Q: A phenylalanine in one of the target's loops meets both helices of this 64-residue minibinder. The target is a eukaryotic DUF4399 domain-containing protein, or possibly one domain of it.

Target: MTPANAHAKDGKNGVYFIEPRGDNPVVGQEFVAKFGVKGYELAPASAGLQEGTGHHHLIIDGPAFVEKGQEIPFDDTHLHFGKAQKEGTVKLSPGEHTLTLQFADAKHRSFGKKFAKRITVVVE

Starting binder: QNMTREEKKALLKEYYEEQDDLFGQMNRLFGDLQNPRVRQRFKELLAEARAVQAKIKRLERELQ

Here is the predicted structure of the unmutated complex.
């Protein structure tokens, strides 16, 4: 079995990267990141607050998670996937970058460290 | 001014959809922010997204 980042699929709730895979994966300057979650269902923000649902956010070169209950920032380092997307195209300059996948509710409030995962990618 | 609860819910859904469309446009620009024209367009979209968020928060307070 080839786990995507060897994390949440082992019966623990959380989020994980389906792509890219491996330790410090090497990627091109434009690549598709693919997201997974266990313990919540994906739903668009427009569906409103629903127990057990949320959507993904991607933080570039930022913290390992957003504190539980805090609103995910609207800025140039937080990508929002409020239509319940399971993937996103990412463009990054060459070099080492971090990507943090963070799950949050319809009001964009973080589910905290348990539903966050930061990886390092090497962009070529 | 005196919208029904159902009309407010419909408007709220439209605001969230508008916000998500703005996020999509911003996401597509993210990797090109070194270009001043792209950075300026991103800032405009960000301001719009924040304005929509303020409308969402106001409407959500009315629905509590």
């Amino acid at each position: 079995m080839t786990p995507a980042n060897a994390h949440a699929k082992d019966g623990k709730n959380g989020v994980y990267f389906i792509e890219p895979r491996g330790d410090n994966p090497v990627v091109g300057q434009e690549f598709v990141a693919k997201f997974g979650v266990k313990g919540y269902e994906l739903a668009p923000a427009s569906a409103g607050l629903q127990e057990g649902t949320g959507h993904h956010h991607l933080i570039i070169d930022g913290p390992a998670f957003v504190e539980k209950g805090q609103e995910i920032p609207f800025d140039d380092t937080h990508l929002h996937f409020g239509k319940a997307q399971k993937e996103g195209t990412v463009k990054l300059s060459p070099g080492e970058h971090t990507l943090t996948l963070q799950f949050a509710d319809a009001k964009h409030r973080s589910f905290g460290k348990k539903f966050a995962k930061r990886i390092t990618v090497v962009v070529e | 001014q005196n919208m029904t609860r159902e009309e407010k819910k419909a408007l709220l859904k439209e605001y969230y959809e508008e916000q998500d469309d703005l996020f999509g446009q911003m996401n597509r620009l993210f990797g090109d922010l070194q270009n001043p024209r792209v950075r300026q367009r991103f800032k405009e979209l960000l301001a719009e997204a924040r304005a929509v968020q303020a409308k969402i928060k106001r409407l959500e307070r009315e629905l509590q």

How does the binder sit around that residue?

A: Target F74 lies against Q19 and F23 from the binder's first helix and L46, R50 and Q53 from its second. Elsewhere, binder D21, D32 and K57 form salt bridges with target K83, K91 and E71, respectively. All these complexes are models, so every binding outcome is computed rather than measured. Each mutant is compared with the baseline, the best design so far.

Q: What does N27I do in the first helix?

A: Binder N27 rests on target L79 and hydrogen-bonds to the H80 backbone. Predicted binding is essentially unchanged, so the baseline stays. Isoleucine gives up the hydrogen bond but reaches target F81, while contacts with target D75 and D76 are lost elsewhere. The gains and losses may cancel.

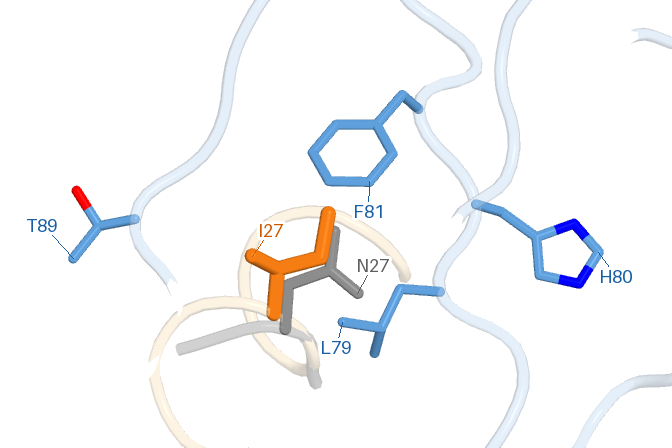
N27I, with the old side chain gray, the new one orange, and target L79, H80, F81 and T89 blue. Here and below, any dashes link polar atoms that lie close in one sampled model; the text follows the consensus of the predictions, so the two can differ.

Q: And N27H+E60D?

A: This replaces the same asparagine along with second-helix E60, which grazes target K107. Predicted binding is far weaker. Histidine keeps the asparagine's contacts and adds target F81, and D60 settles against K107. These contacts don't explain the loss, and neither mutation can be blamed alone.

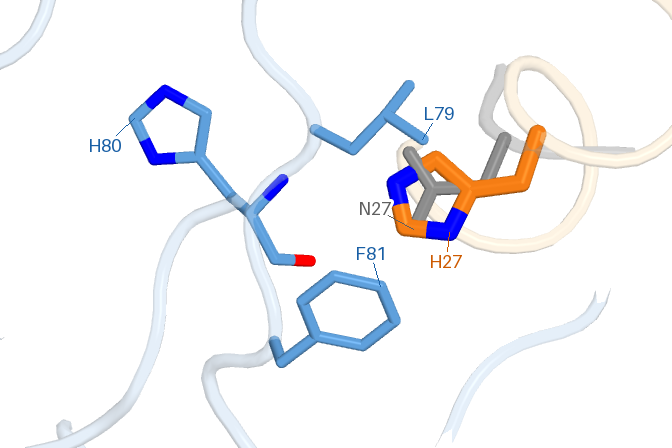
N27H beside target L79, H80 and F81.

Q: What about A49E in the second helix?

A: Binder A49 only skims target F74. The mutation is predicted to weaken binding greatly. The mutant has no reliable modeled placement, so any reason is tentative, but a longer, charged side chain may fit poorly beside the aromatic ring.

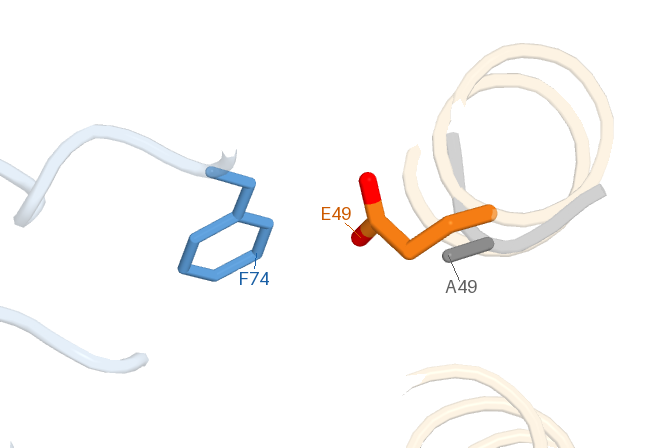
A49E near target F74.

Q: How does F23L+F30E fare?

A: Both rings belong to the first helix, F23 lying against target F74 and H80, and F30 against I60, D76 and L79. Predicted binding is weaker. L23 loses F74, and the new glutamate loses D76. Reduced packing or repulsion between the acids could be responsible.

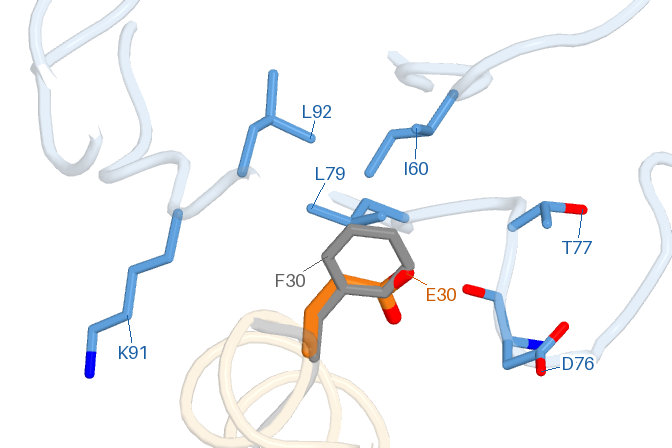
F30E among target I60, D76, L79 and K91.

Q: What happens with R50M+Q53D?

A: Both second-helix residues contact target F74, and R50 also hydrogen-bonds to its backbone. Predicted binding is stronger, and this mutant becomes the baseline. M50 hardly reaches F74, while D53 stays against it but sits near the like charge of target E71. The contacts don't account for the gain, and the credit can't be divided.

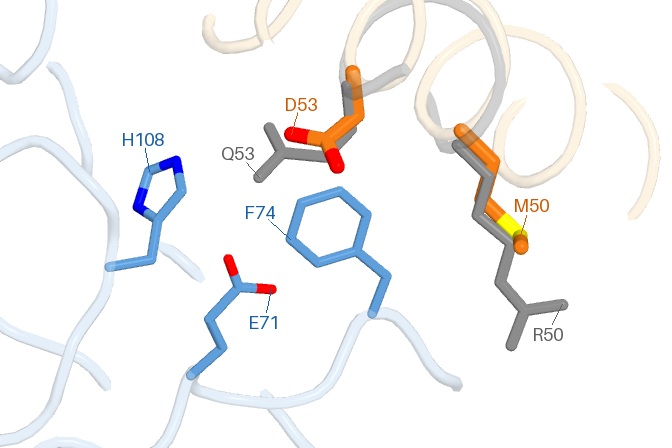
R50M+Q53D with target E71, F74 and H108.

Q: And F42L, in the same helix?

A: Binder F42 lies against target D75 and D76. With leucine, predicted binding is much weaker. L42 makes no lasting contact with the target, which suggests that the ring's reach matters and hydrophobicity alone is not enough.

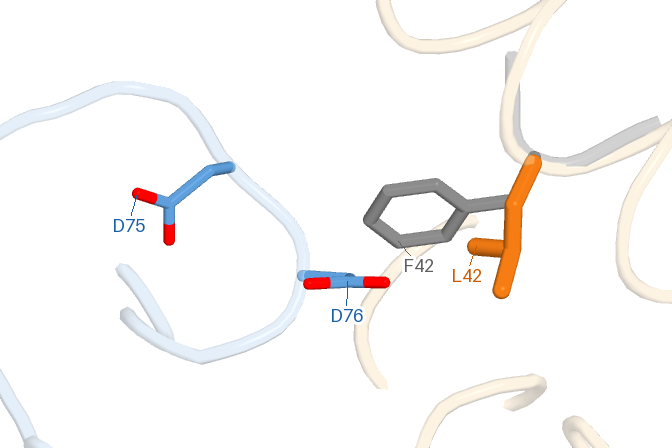
F42L beside target D75 and D76.

Q: What does F30L do?

A: Binder F30 spans target I60, D76 and L79. The swap is predicted to weaken binding. Leucine keeps D76 and L79, and binder L33 closes in on D76, but I60 is lost. The smaller side chain probably covers this patch less fully.

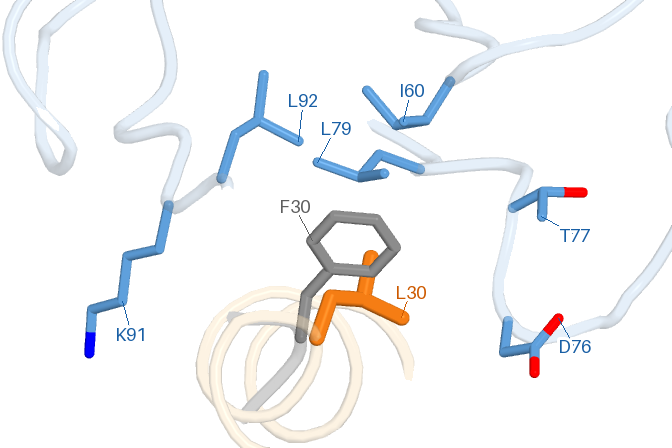
F30L among target I60, D76, L79 and L92.

Q: How about G31D, in the binder's loop?

A: G31 just brushes target K91. Predicted binding becomes far weaker. Aspartate contacts K91, but neighboring binder D32 loses its salt bridge to that lysine. The added side chain may disturb the pairing or a loop shape that glycine allows.

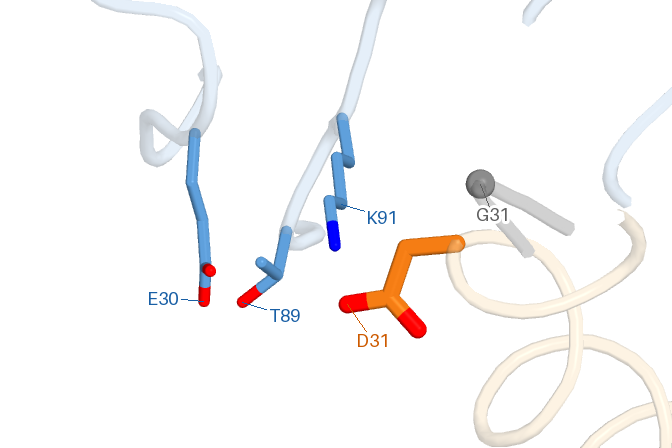
G31D near target E30, T89 and K91.

Q: What comes of D20Y+L33F?

A: First-helix D20 sits against target G82 and K83, and loop residue L33 only grazes target D76 in this baseline. The pair is predicted to weaken binding sharply. Y20 contacts target A45, K83 and H108, and F33 leans on D76, but binder Q19 loses target F74. The added bulk may shift the binder, though either mutation could be the cause.

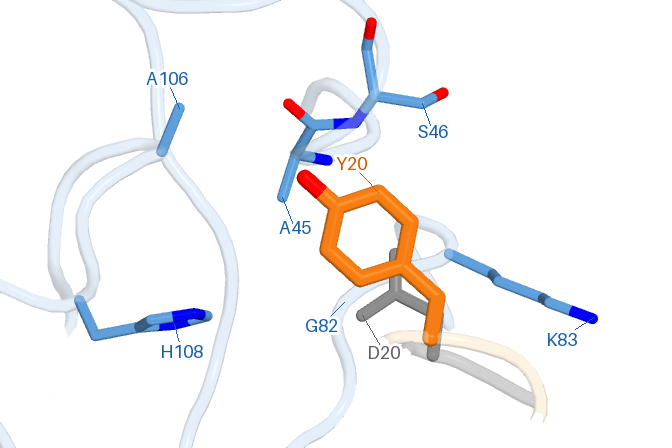
D20Y with target A45, G82, K83 and H108.

Q: And L33E+K57P?

A: Besides L33 near target D76, this changes second-helix K57, the partner of target E71. Predicted binding is far weaker. E33 hardly meets D76, and P57 loses the salt bridge. Proline may also distort the helix, and the glutamate may be repelled by D76.

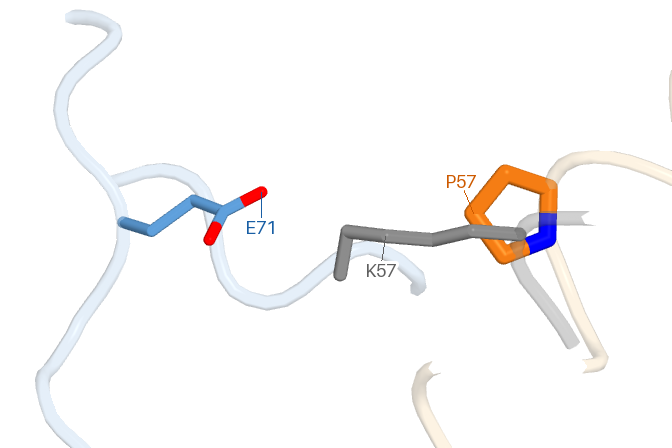
K57P near target E71.

Q: What about F23M+L33Y?

A: Binder F23 rests on target F74 and H80, with L33 at the edge of D76. Here predicted binding is much weaker. M23 keeps both partners and adds target H108, while Y33 hydrogen-bonds to the D76 backbone. However, binder Y16 loses target A45, and binder D21 loses its bridge to K83. The local gains may come at the cost of the first helix's fit.

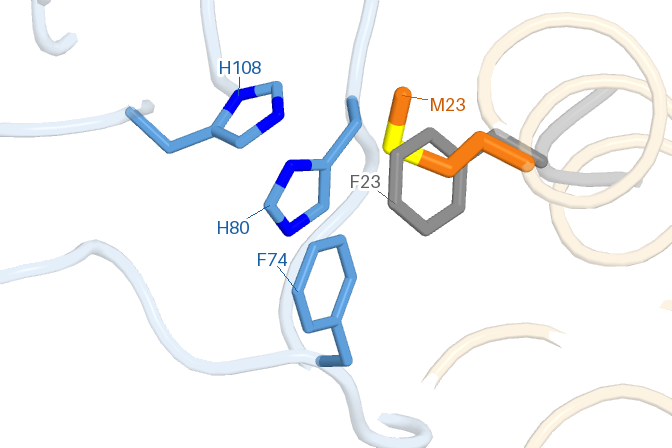
F23M beside target F74, H80 and H108.

Q: How does E17T+N27L do?

A: First-helix E17 contacts target S46, and N27 holds target L79 and the H80 backbone. These mutations are predicted to weaken binding greatly. T17 nearly loses S46, and L27 trades the hydrogen bond for contact with target F81. N27I makes much the same trade without a penalty, so leucine's shape or the change at 17 may be the difference.

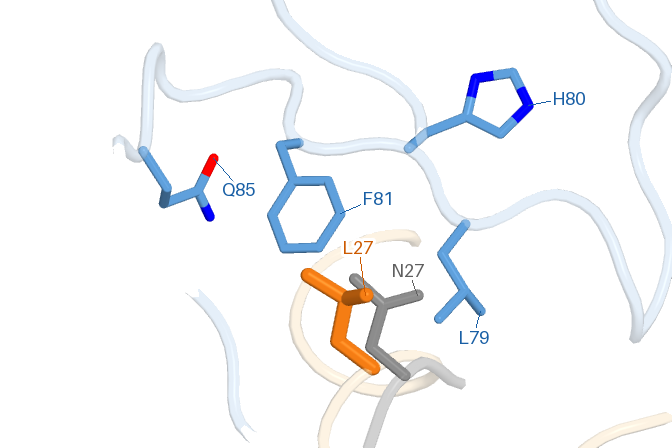
N27L with target L79, H80, F81 and Q85.

Q: And N27Y alone?

A: It replaces that same partner of target L79 and H80. Predicted binding is far weaker. The model gives no dependable arrangement from which to read contacts, but tyrosine may be too large here.

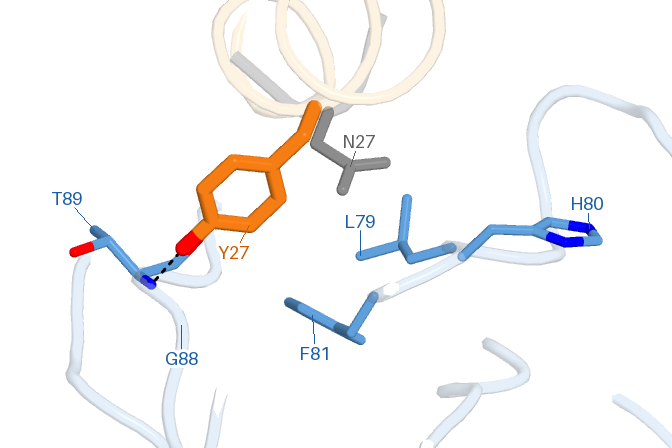
N27Y near target L79, H80, F81 and T89.

Q: What does G31L+D32W do to the loop?

A: Binder G31 lightly touches target K91, and D32 pairs with its charge. The result is much weaker predicted binding. L31 lies along target T89, V90 and K91, while W32 scarcely reaches the lysine. As with G31D, both the glycine and the salt bridge disappear, so either loss could matter.

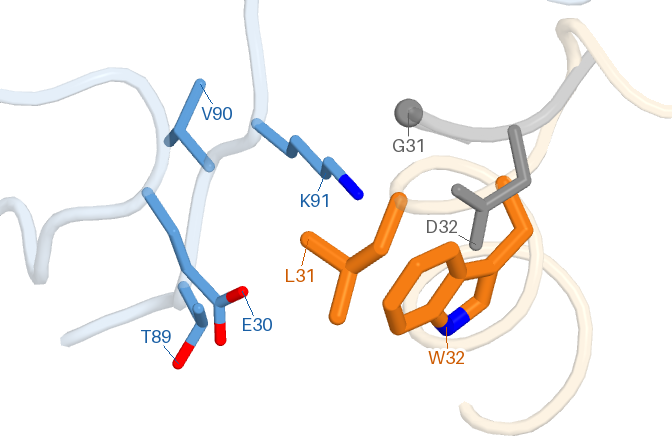
G31L+D32W beside target T89, V90 and K91.

Q: What about G24V?

A: G24, in the first helix, has no consistent target contact. Valine is predicted to strengthen binding and joins the baseline. It rests against target K83, plausibly using the hydrocarbon part of the lysine. Replacing a flexible glycine may also steady the helix.

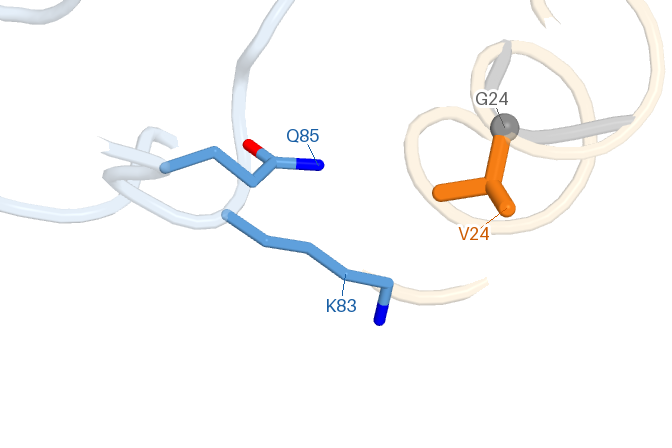
G24V near target K83 and Q85.

Q: And Y16H+F30H?

A: First-helix Y16 lies on target A45 and S46, and F30 now contacts target I60, D76, L79 and L92. Predicted binding is stronger, and both mutations are kept. H16 retains the tyrosine's partners. H30 keeps I60 and L79, exchanges D76 and L92 for V90, and hydrogen-bonds to the target's K91 backbone. A ring that both packs and hydrogen-bonds may suit this strand, although no mutant separates the two histidines.

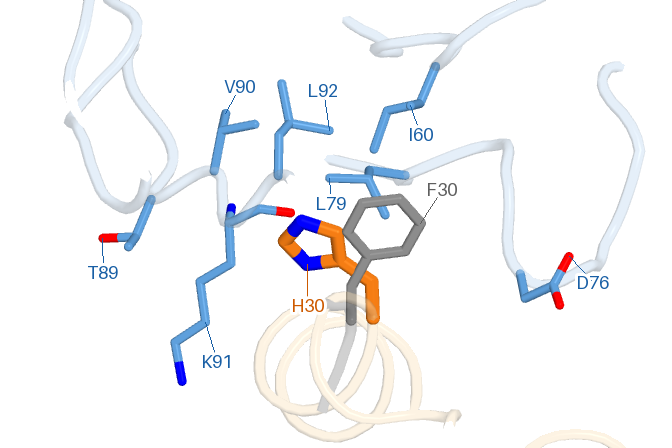
F30H among target I60, L79, V90 and K91.

Q: Which design is best overall?

A: It is Y16H+G24V+F30H+R50M+Q53D, with far stronger predicted binding than the start. Its sequence is: QNMTREEKKALLKEYHEEQDDLFVQMNRLHGDLQNPRVRQRFKELLAEAMAVDAKIKRLERELQ

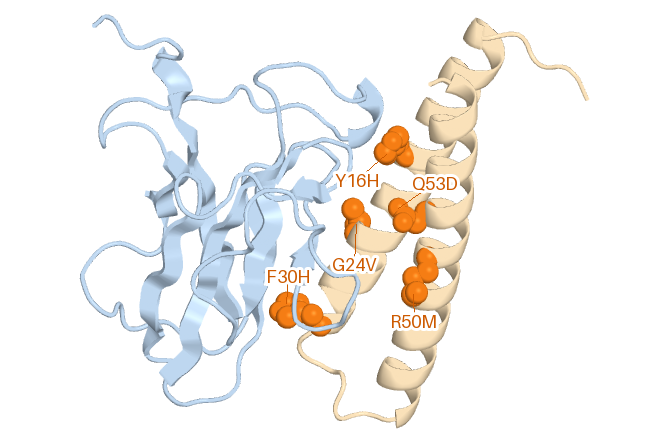
The whole final complex, with the target pale blue, the binder pale orange and side chains that differ from the start as orange spheres.

Q: So what does this target want from a binder?

A: The predictions favor rings at binder positions 23, 30 and 42: F23 against target F74 and H80, H30 against I60, L79 and V90, and F42 against D75 and D76. Binder Q19, L46 and D53 also surround target F74, and V24 supplies a small hydrophobic contact with target K83. H16 with H30, and M50 with D53, are supported only as pairs.

The favored design keeps acidic D21 and D32 opposite target K83 and K91, and basic K57 opposite target E71. It also retains G31 in the loop and N27 on the target's H80 backbone, though isoleucine is tolerated at 27.

The predictions argue against leucine at 30 or 42, tyrosine at 27, glutamate at 49, and loop changes that remove G31 and break the D32 salt bridge. Replacing D20, F23 or L33, or putting proline at 57, also looks risky, but that evidence comes only from paired mutations.